Designing a minibinder against an Hsp20 family protein

The target is an Hsp20/alpha crystallin family protein from Actinomycetes, one of the small heat shock proteins.

Target sequence: MPAADVSETDAAYIVEIELPGVHREDVDVELDGNELVVTGEVKEKKREGLLRRRTRRVGNFEYRVTLPGDFRPDDVEASLAHGVLTIQVPKAQTTKHSKIEVSESSSK

The site spans two stretches of strand and loop, Arg24 to Asp32 and Pro73 to Leu80, where acidic side chains sit among hydrophobic ones.

Starting binder, 75 residues: SPRPIIYLPNPDLPPADDEAIRRLARKMARGEELSDGEWEEFFRLLRRQPDNGQAQRLARRLRRERARRRARAAA

Modelled complex:
């Protein structure tokens, strides 16, 4: 399992996953219920010389990260930079603040 | 069941093309219907990236999703 952090702002969950040696074209990010599902492939490095020891993982991977609360799936953004996949998942809390609609007959 | 599509930007594309892909993916994540023209635009933008494995895998998913929606509409 990769090193990963899940943090939280007032508006979003931020997921950071270390994916060294993974290119953006070889990663998929999906939401499955309340899980982020990160699938992809670490492709074998081209090298000169004789391989003497092999301990790095290569090949296909699937990682799952459970989100701690409700979220808005239609505005999820992801990017891969410097070997870290960053996923921003908007919280439903902003919707909860908007839902002071029991008083929506108010001026808003 | 449809899952939201989270597209990683491709810096090798014009920014407008990446924005179009993201907009269409967001429409689907909201459960909105895509027109035939929007489906064809989606596939065209993805086919322009033959070396982008994400784009090619997404195109396969979208073909299955479109087929499912056509079957439901015909029922």

The binder lays its N-terminal loop across the site, while arginines in its first and third helices pair with target acids. Nothing here is measured in a laboratory: structures and outcomes alike come from computation. Each design alters the best design so far and is compared with it.

We begin with Pro4Tyr, Pro9Gln and Gln54Arg, predicted to be unfavorable for binding. In the binder's loop, Pro4 rests on target Leu31 and Pro73, and Pro9 grazes target Arg24 and Ala78. Gln54, in the third helix, makes a backbone hydrogen bond with target Glu25. The variant cannot be placed reliably, although losing two prolines may loosen the loop.

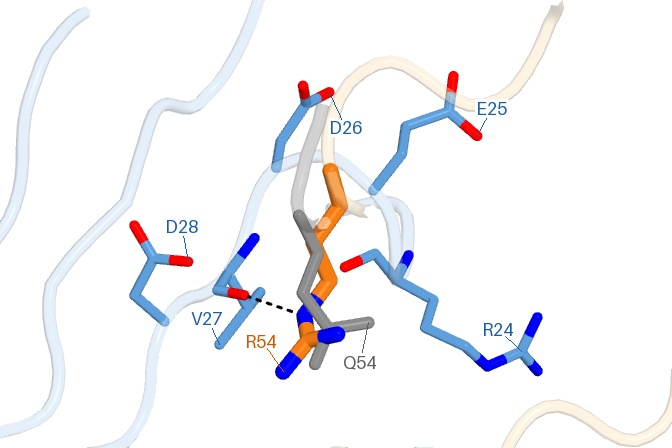
Gln54Arg near target Glu25 and Asp26, with the old side chain gray, the new one orange and target residues blue. These views use one predicted model apiece and draw its polar contacts as dashes; the description keeps to bonds found in a majority of the models.

After Ile6Phe and Arg61Met, predicted binding deteriorates. The binder's Ile6 lies against target Val29, Glu30, Leu31 and Val76, and its Arg61, in the third helix, forms a salt bridge with target Glu30. No dependable complex emerges. Phenylalanine may be too bulky, and methionine cannot supply the charge.

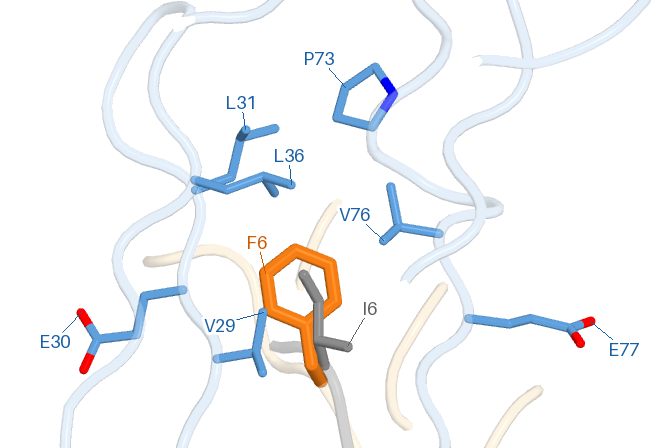
Ile6Phe among target Val29, Leu31 and Val76.

Arg57Tyr with Arg61Tyr is a computed regression from the best design so far. The binder's Arg57 pairs with target Asp28 and hydrogen-bonds to the backbone of target Glu25. The new arrangement is uncertain, but neutral tyrosines cannot maintain either arginine's salt bridge.

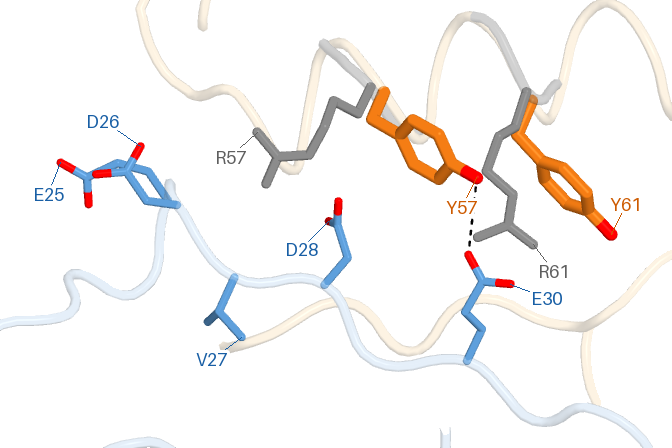
Arg57Tyr and Arg61Tyr beside target Asp28 and Glu30.

With Ile5Met and Ile6Val, the binder is expected to bind more avidly. Its Ile5 has no lasting contact, whereas Met5 leans on target Asp28 and Glu30. Its Val6 makes a backbone hydrogen bond with target Val29 and now reaches target Glu77 and Ala78. Valine suits an extended backbone, and its smaller size may let the chain settle closer, though neither change is tested alone. Both are carried forward.

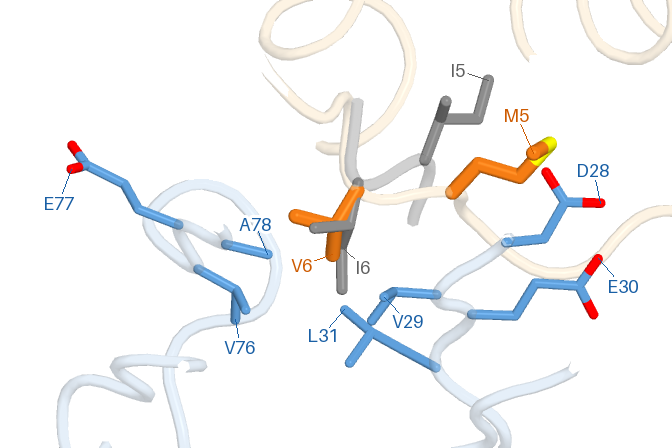
Ile6Val and Ile5Met along target Asp28 to Leu31.

With Asp12Ala and Arg57Gln, predicted binding goes down sharply. The binder's loop residue Asp12 pairs with target Arg24, as its Arg57 does with target Asp28. The variant has no trustworthy placement, and losing both salt bridges is a plausible cause.

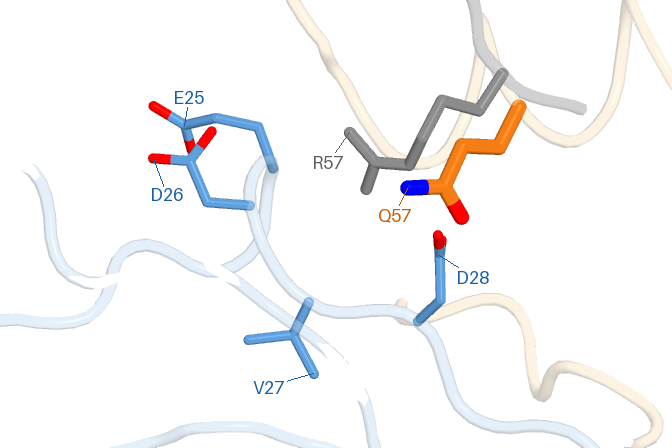
Arg57Gln near target Glu25 and Asp28, with the variant laid onto the earlier design's pose.

If the binder takes on Met5Ile and Gly53Pro, its predicted engagement is impaired. Position 5 gives up the methionine that lies on target Asp28 and Glu30, while the binder's Gly53 only skims target Glu25. The resulting complex is uncertain. Proline may constrain the start of the third helix awkwardly.

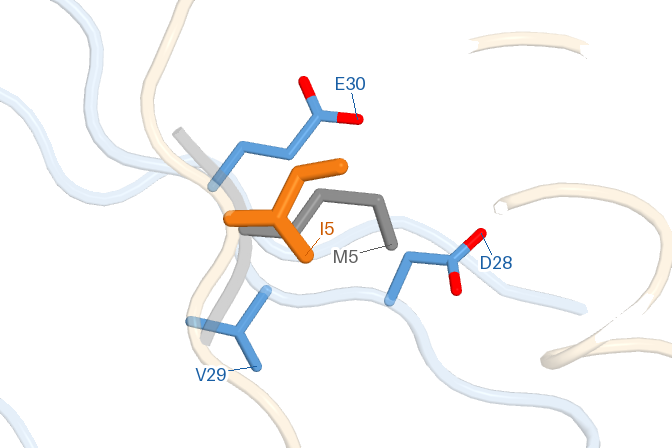
Met5Ile beside target Asp28 and Glu30.

Asn10Tyr, Asn52Glu and Gln54Tyr together are predicted to be strongly unfavorable. The binder's Asn10 hydrogen-bonds to target Arg24, and its Asn52 and Gln54 sit by target Glu25. No reliable structure results, but the added acid could repel that glutamate, and tyrosines may crowd these polar contacts.

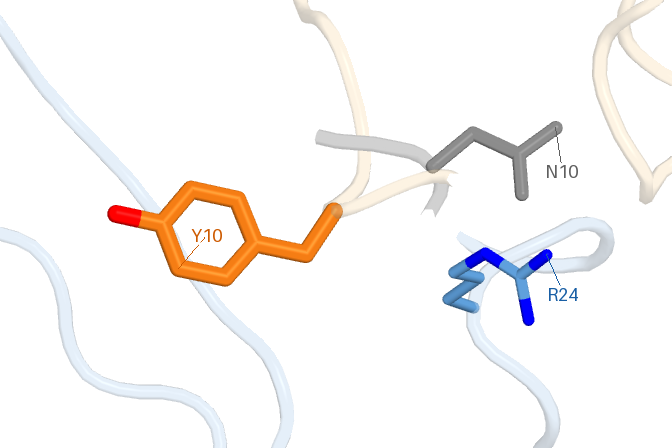
Asn10Tyr near target Arg24, with the variant laid onto the earlier design's pose.

Modelled binding deteriorates after Arg22Leu and Arg30His. These arginines in the binder's first helix pair with target Glu77 and Asp74, respectively. The variant's position is unresolved, but uncharged leucine and short, mostly neutral histidine are unlikely to replace those attractions.

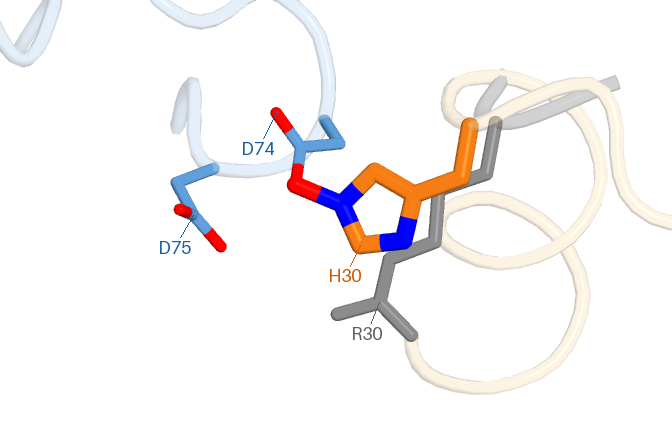
Arg30His beside target Asp74 and Asp75.

Pro9Asp with Arg61Glu is a large predicted regression. The binder's Pro9 contributes little contact, but its Arg61 pairs with target Glu30. No convincing complex forms in the model, perhaps because reversing that charge turns attraction into repulsion on an already acidic surface.

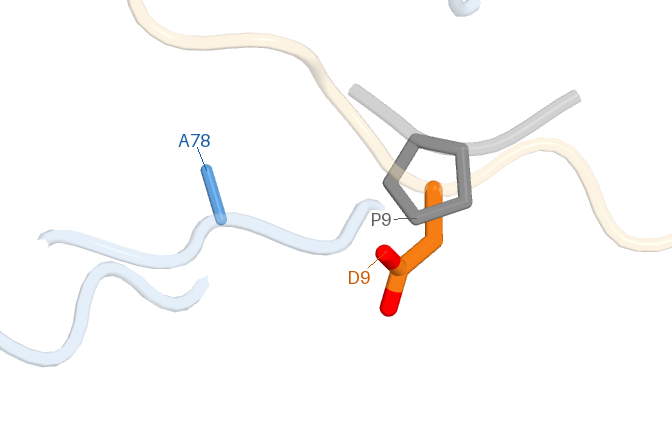
Pro9Asp near target Ala78.

A binder with Met5Leu, Val6Ala and Gly53Pro is expected to bind far less avidly. Its Met5 contacts target Asp28 and Glu30, and its Val6 nestles among target Val29, Leu31 and Val76. The new contacts cannot be determined. Alanine may underfill this hydrophobic patch, though the other changes could share responsibility.

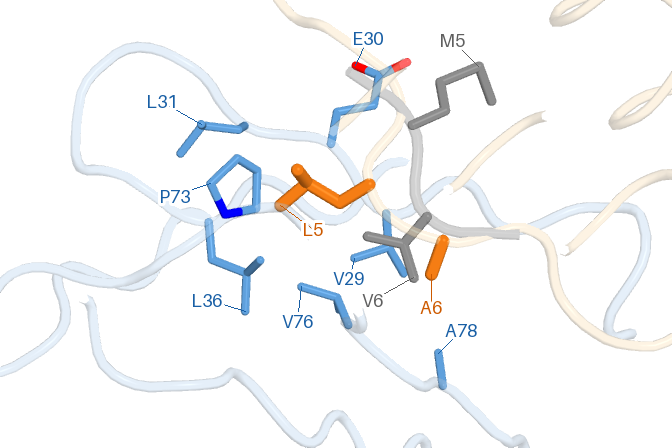
Val6Ala and Met5Leu near target Val29, Glu30, Leu31 and Val76.

With Leu8Ile and Pro9His, predicted binding goes up. The binder's Leu8 touches target Val27 and Ala78, while Ile8 also reaches target Arg24, Val29 and Ser79. Its His9 makes a backbone hydrogen bond with target Ala78. Unlike proline, histidine has a backbone NH to donate, and isoleucine favors strand geometry, so either could help. Both are kept.

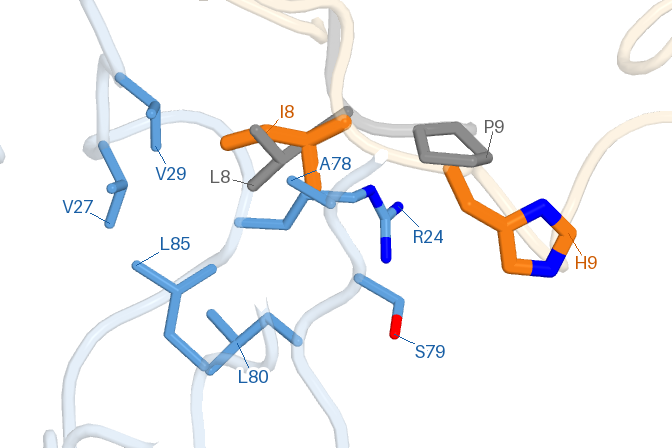
Leu8Ile and Pro9His near target Val27, Val29, Ala78 and Ser79.

Adding Ala29Val and Glu38Asp is expected to enhance engagement. In the binder's first helix, Ala29 touches target Asp74, and valine extends that contact to target Pro73. Position 38, in the second helix, makes no lasting contact with either side chain. The binder's His9 and Arg57 also gain hydrogen bonds, to target Arg24 and Val27 respectively, so the source of the benefit is unclear. Both changes stay.

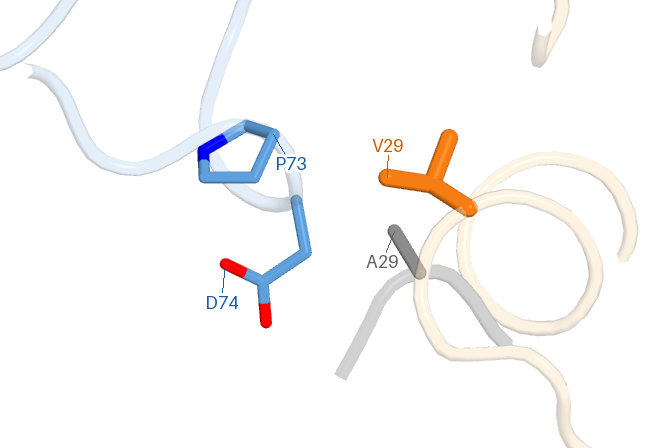
Ala29Val beside target Pro73 and Asp74.

Arg22Tyr with Arg57His is computed to be strongly unfavorable. The binder's Tyr22 still touches target Glu77 and its His57 hydrogen-bonds to target Asp28, but both salt bridges vanish. So do position 57's bonds to the target backbone and the pairing of binder Asp12 with target Arg24. New hydrogen bonds from the loop apparently cannot compensate.

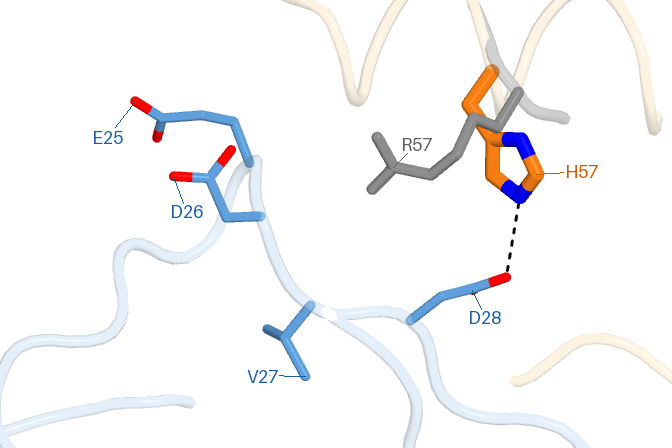
Arg57His near target Glu25, Val27 and Asp28.

After Met5Val, Arg26Lys and Met28Gln, predicted binding improves. The binder's position 5 now touches the target only lightly with either residue, and its position 28 has no steady contact. In the first helix, Lys26 stays positive but merely brushes target Asp74 and Asp75, where arginine made a hydrogen bond and a salt bridge. The contacts do not explain the gain. All three are carried forward.

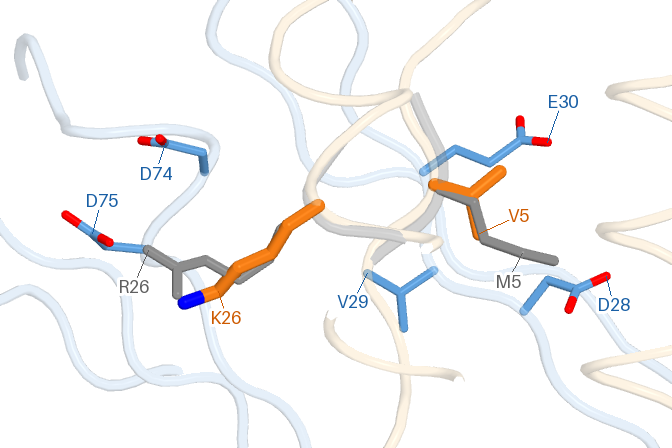
Arg26Lys near target Asp74 and Asp75, and Met5Val near target Val29 and Glu30.

Val29Asn with Arg61Leu is a large modelled regression from the best design so far. The binder's Asn29 retains contact with target Asp74 but loses target Pro73. Its Leu61 loses the salt bridge to target Glu30, a plausible cost, though the two effects cannot be separated.

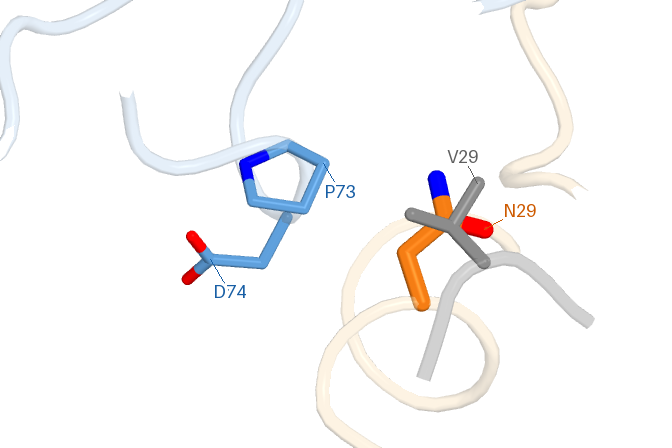
Val29Asn beside target Pro73 and Asp74.

With Arg3His, Ile8Leu and Lys26Glu, the binder is predicted to bind far less avidly. Its loop residue Arg3 forms salt bridges with target Glu30 and Asp32, whereas histidine only touches the latter. Its Leu8 trades target Val27 and Ser79 for Leu85, and its Glu26 brings negative charge near target Asp74. Poorer charge matching and altered packing may both contribute.

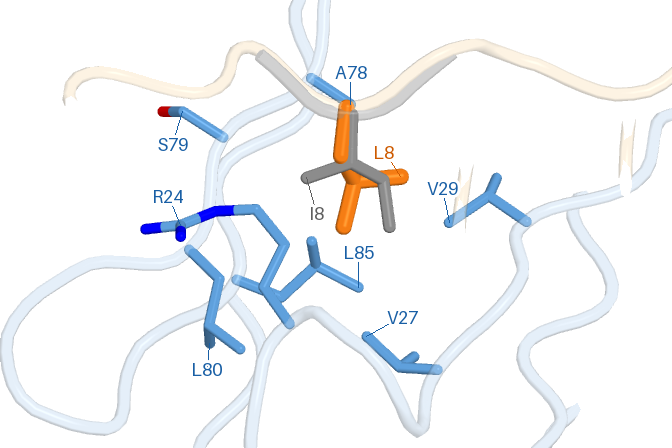
Ile8Leu among target Val27, Val29, Ala78 and Leu85.

With Val29Ala alone, computed binding goes up, and the change is kept. The binder's Ala29 still rests on target Asp74 but no longer reaches target Pro73. That extra contact therefore seems dispensable, and the earlier gain cannot simply be credited to valine. Alanine's preference for helices may help.

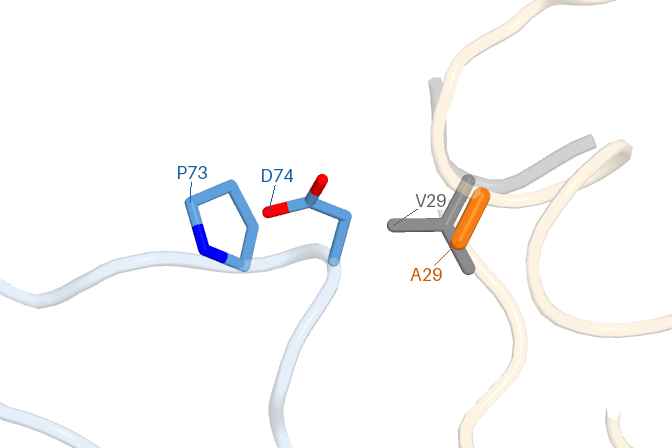
Val29Ala next to target Pro73 and Asp74.

This design is the best overall, with a confidently modelled interface and far better predicted binding than the start. It carries Ile5Val, Ile6Val, Leu8Ile, Pro9His, Arg26Lys, Met28Gln and Glu38Asp.

Final sequence: SPRPVVYIHNPDLPPADDEAIRRLAKKQARGEELSDGDWEEFFRLLRRQPDNGQAQRLARRLRRERARRRARAAA

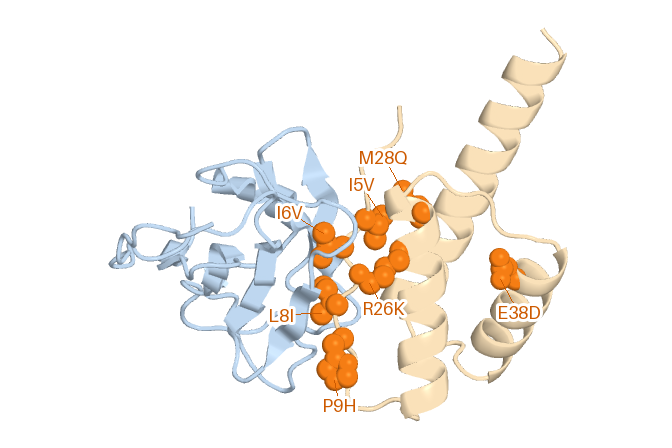
The whole final complex, with the target pale blue, the binder pale orange and side chains that differ from the start as orange spheres.

For this target, the predictions favor an extended binder segment whose backbone hydrogen-bonds to target Val29, Leu31 and Ala78. Branched hydrophobic side chains suit it: valine at binder position 6 against target Val29, Leu31 and Val76, and isoleucine at 8 against target Val27, Val29 and Ala78. Position 9 appears to benefit from a free backbone NH, and alanine is preferred to valine at binder position 29.

Around this core, the predictions favor complementary charges. Binder Arg3 meets target Glu30 and Asp32, Arg22 meets target Glu77, and Lys26 meets target Asp75 and Glu77. Binder Arg30, Arg57 and Arg61 pair with target Asp74, Asp28 and Glu30, respectively, while binder Asp12 answers target Arg24. The models argue against neutralizing or reversing these charges, against phenylalanine or alanine at binder position 6, and against proline at 53. Because those changes all come in combinations, the overall pattern is better supported than any single rule.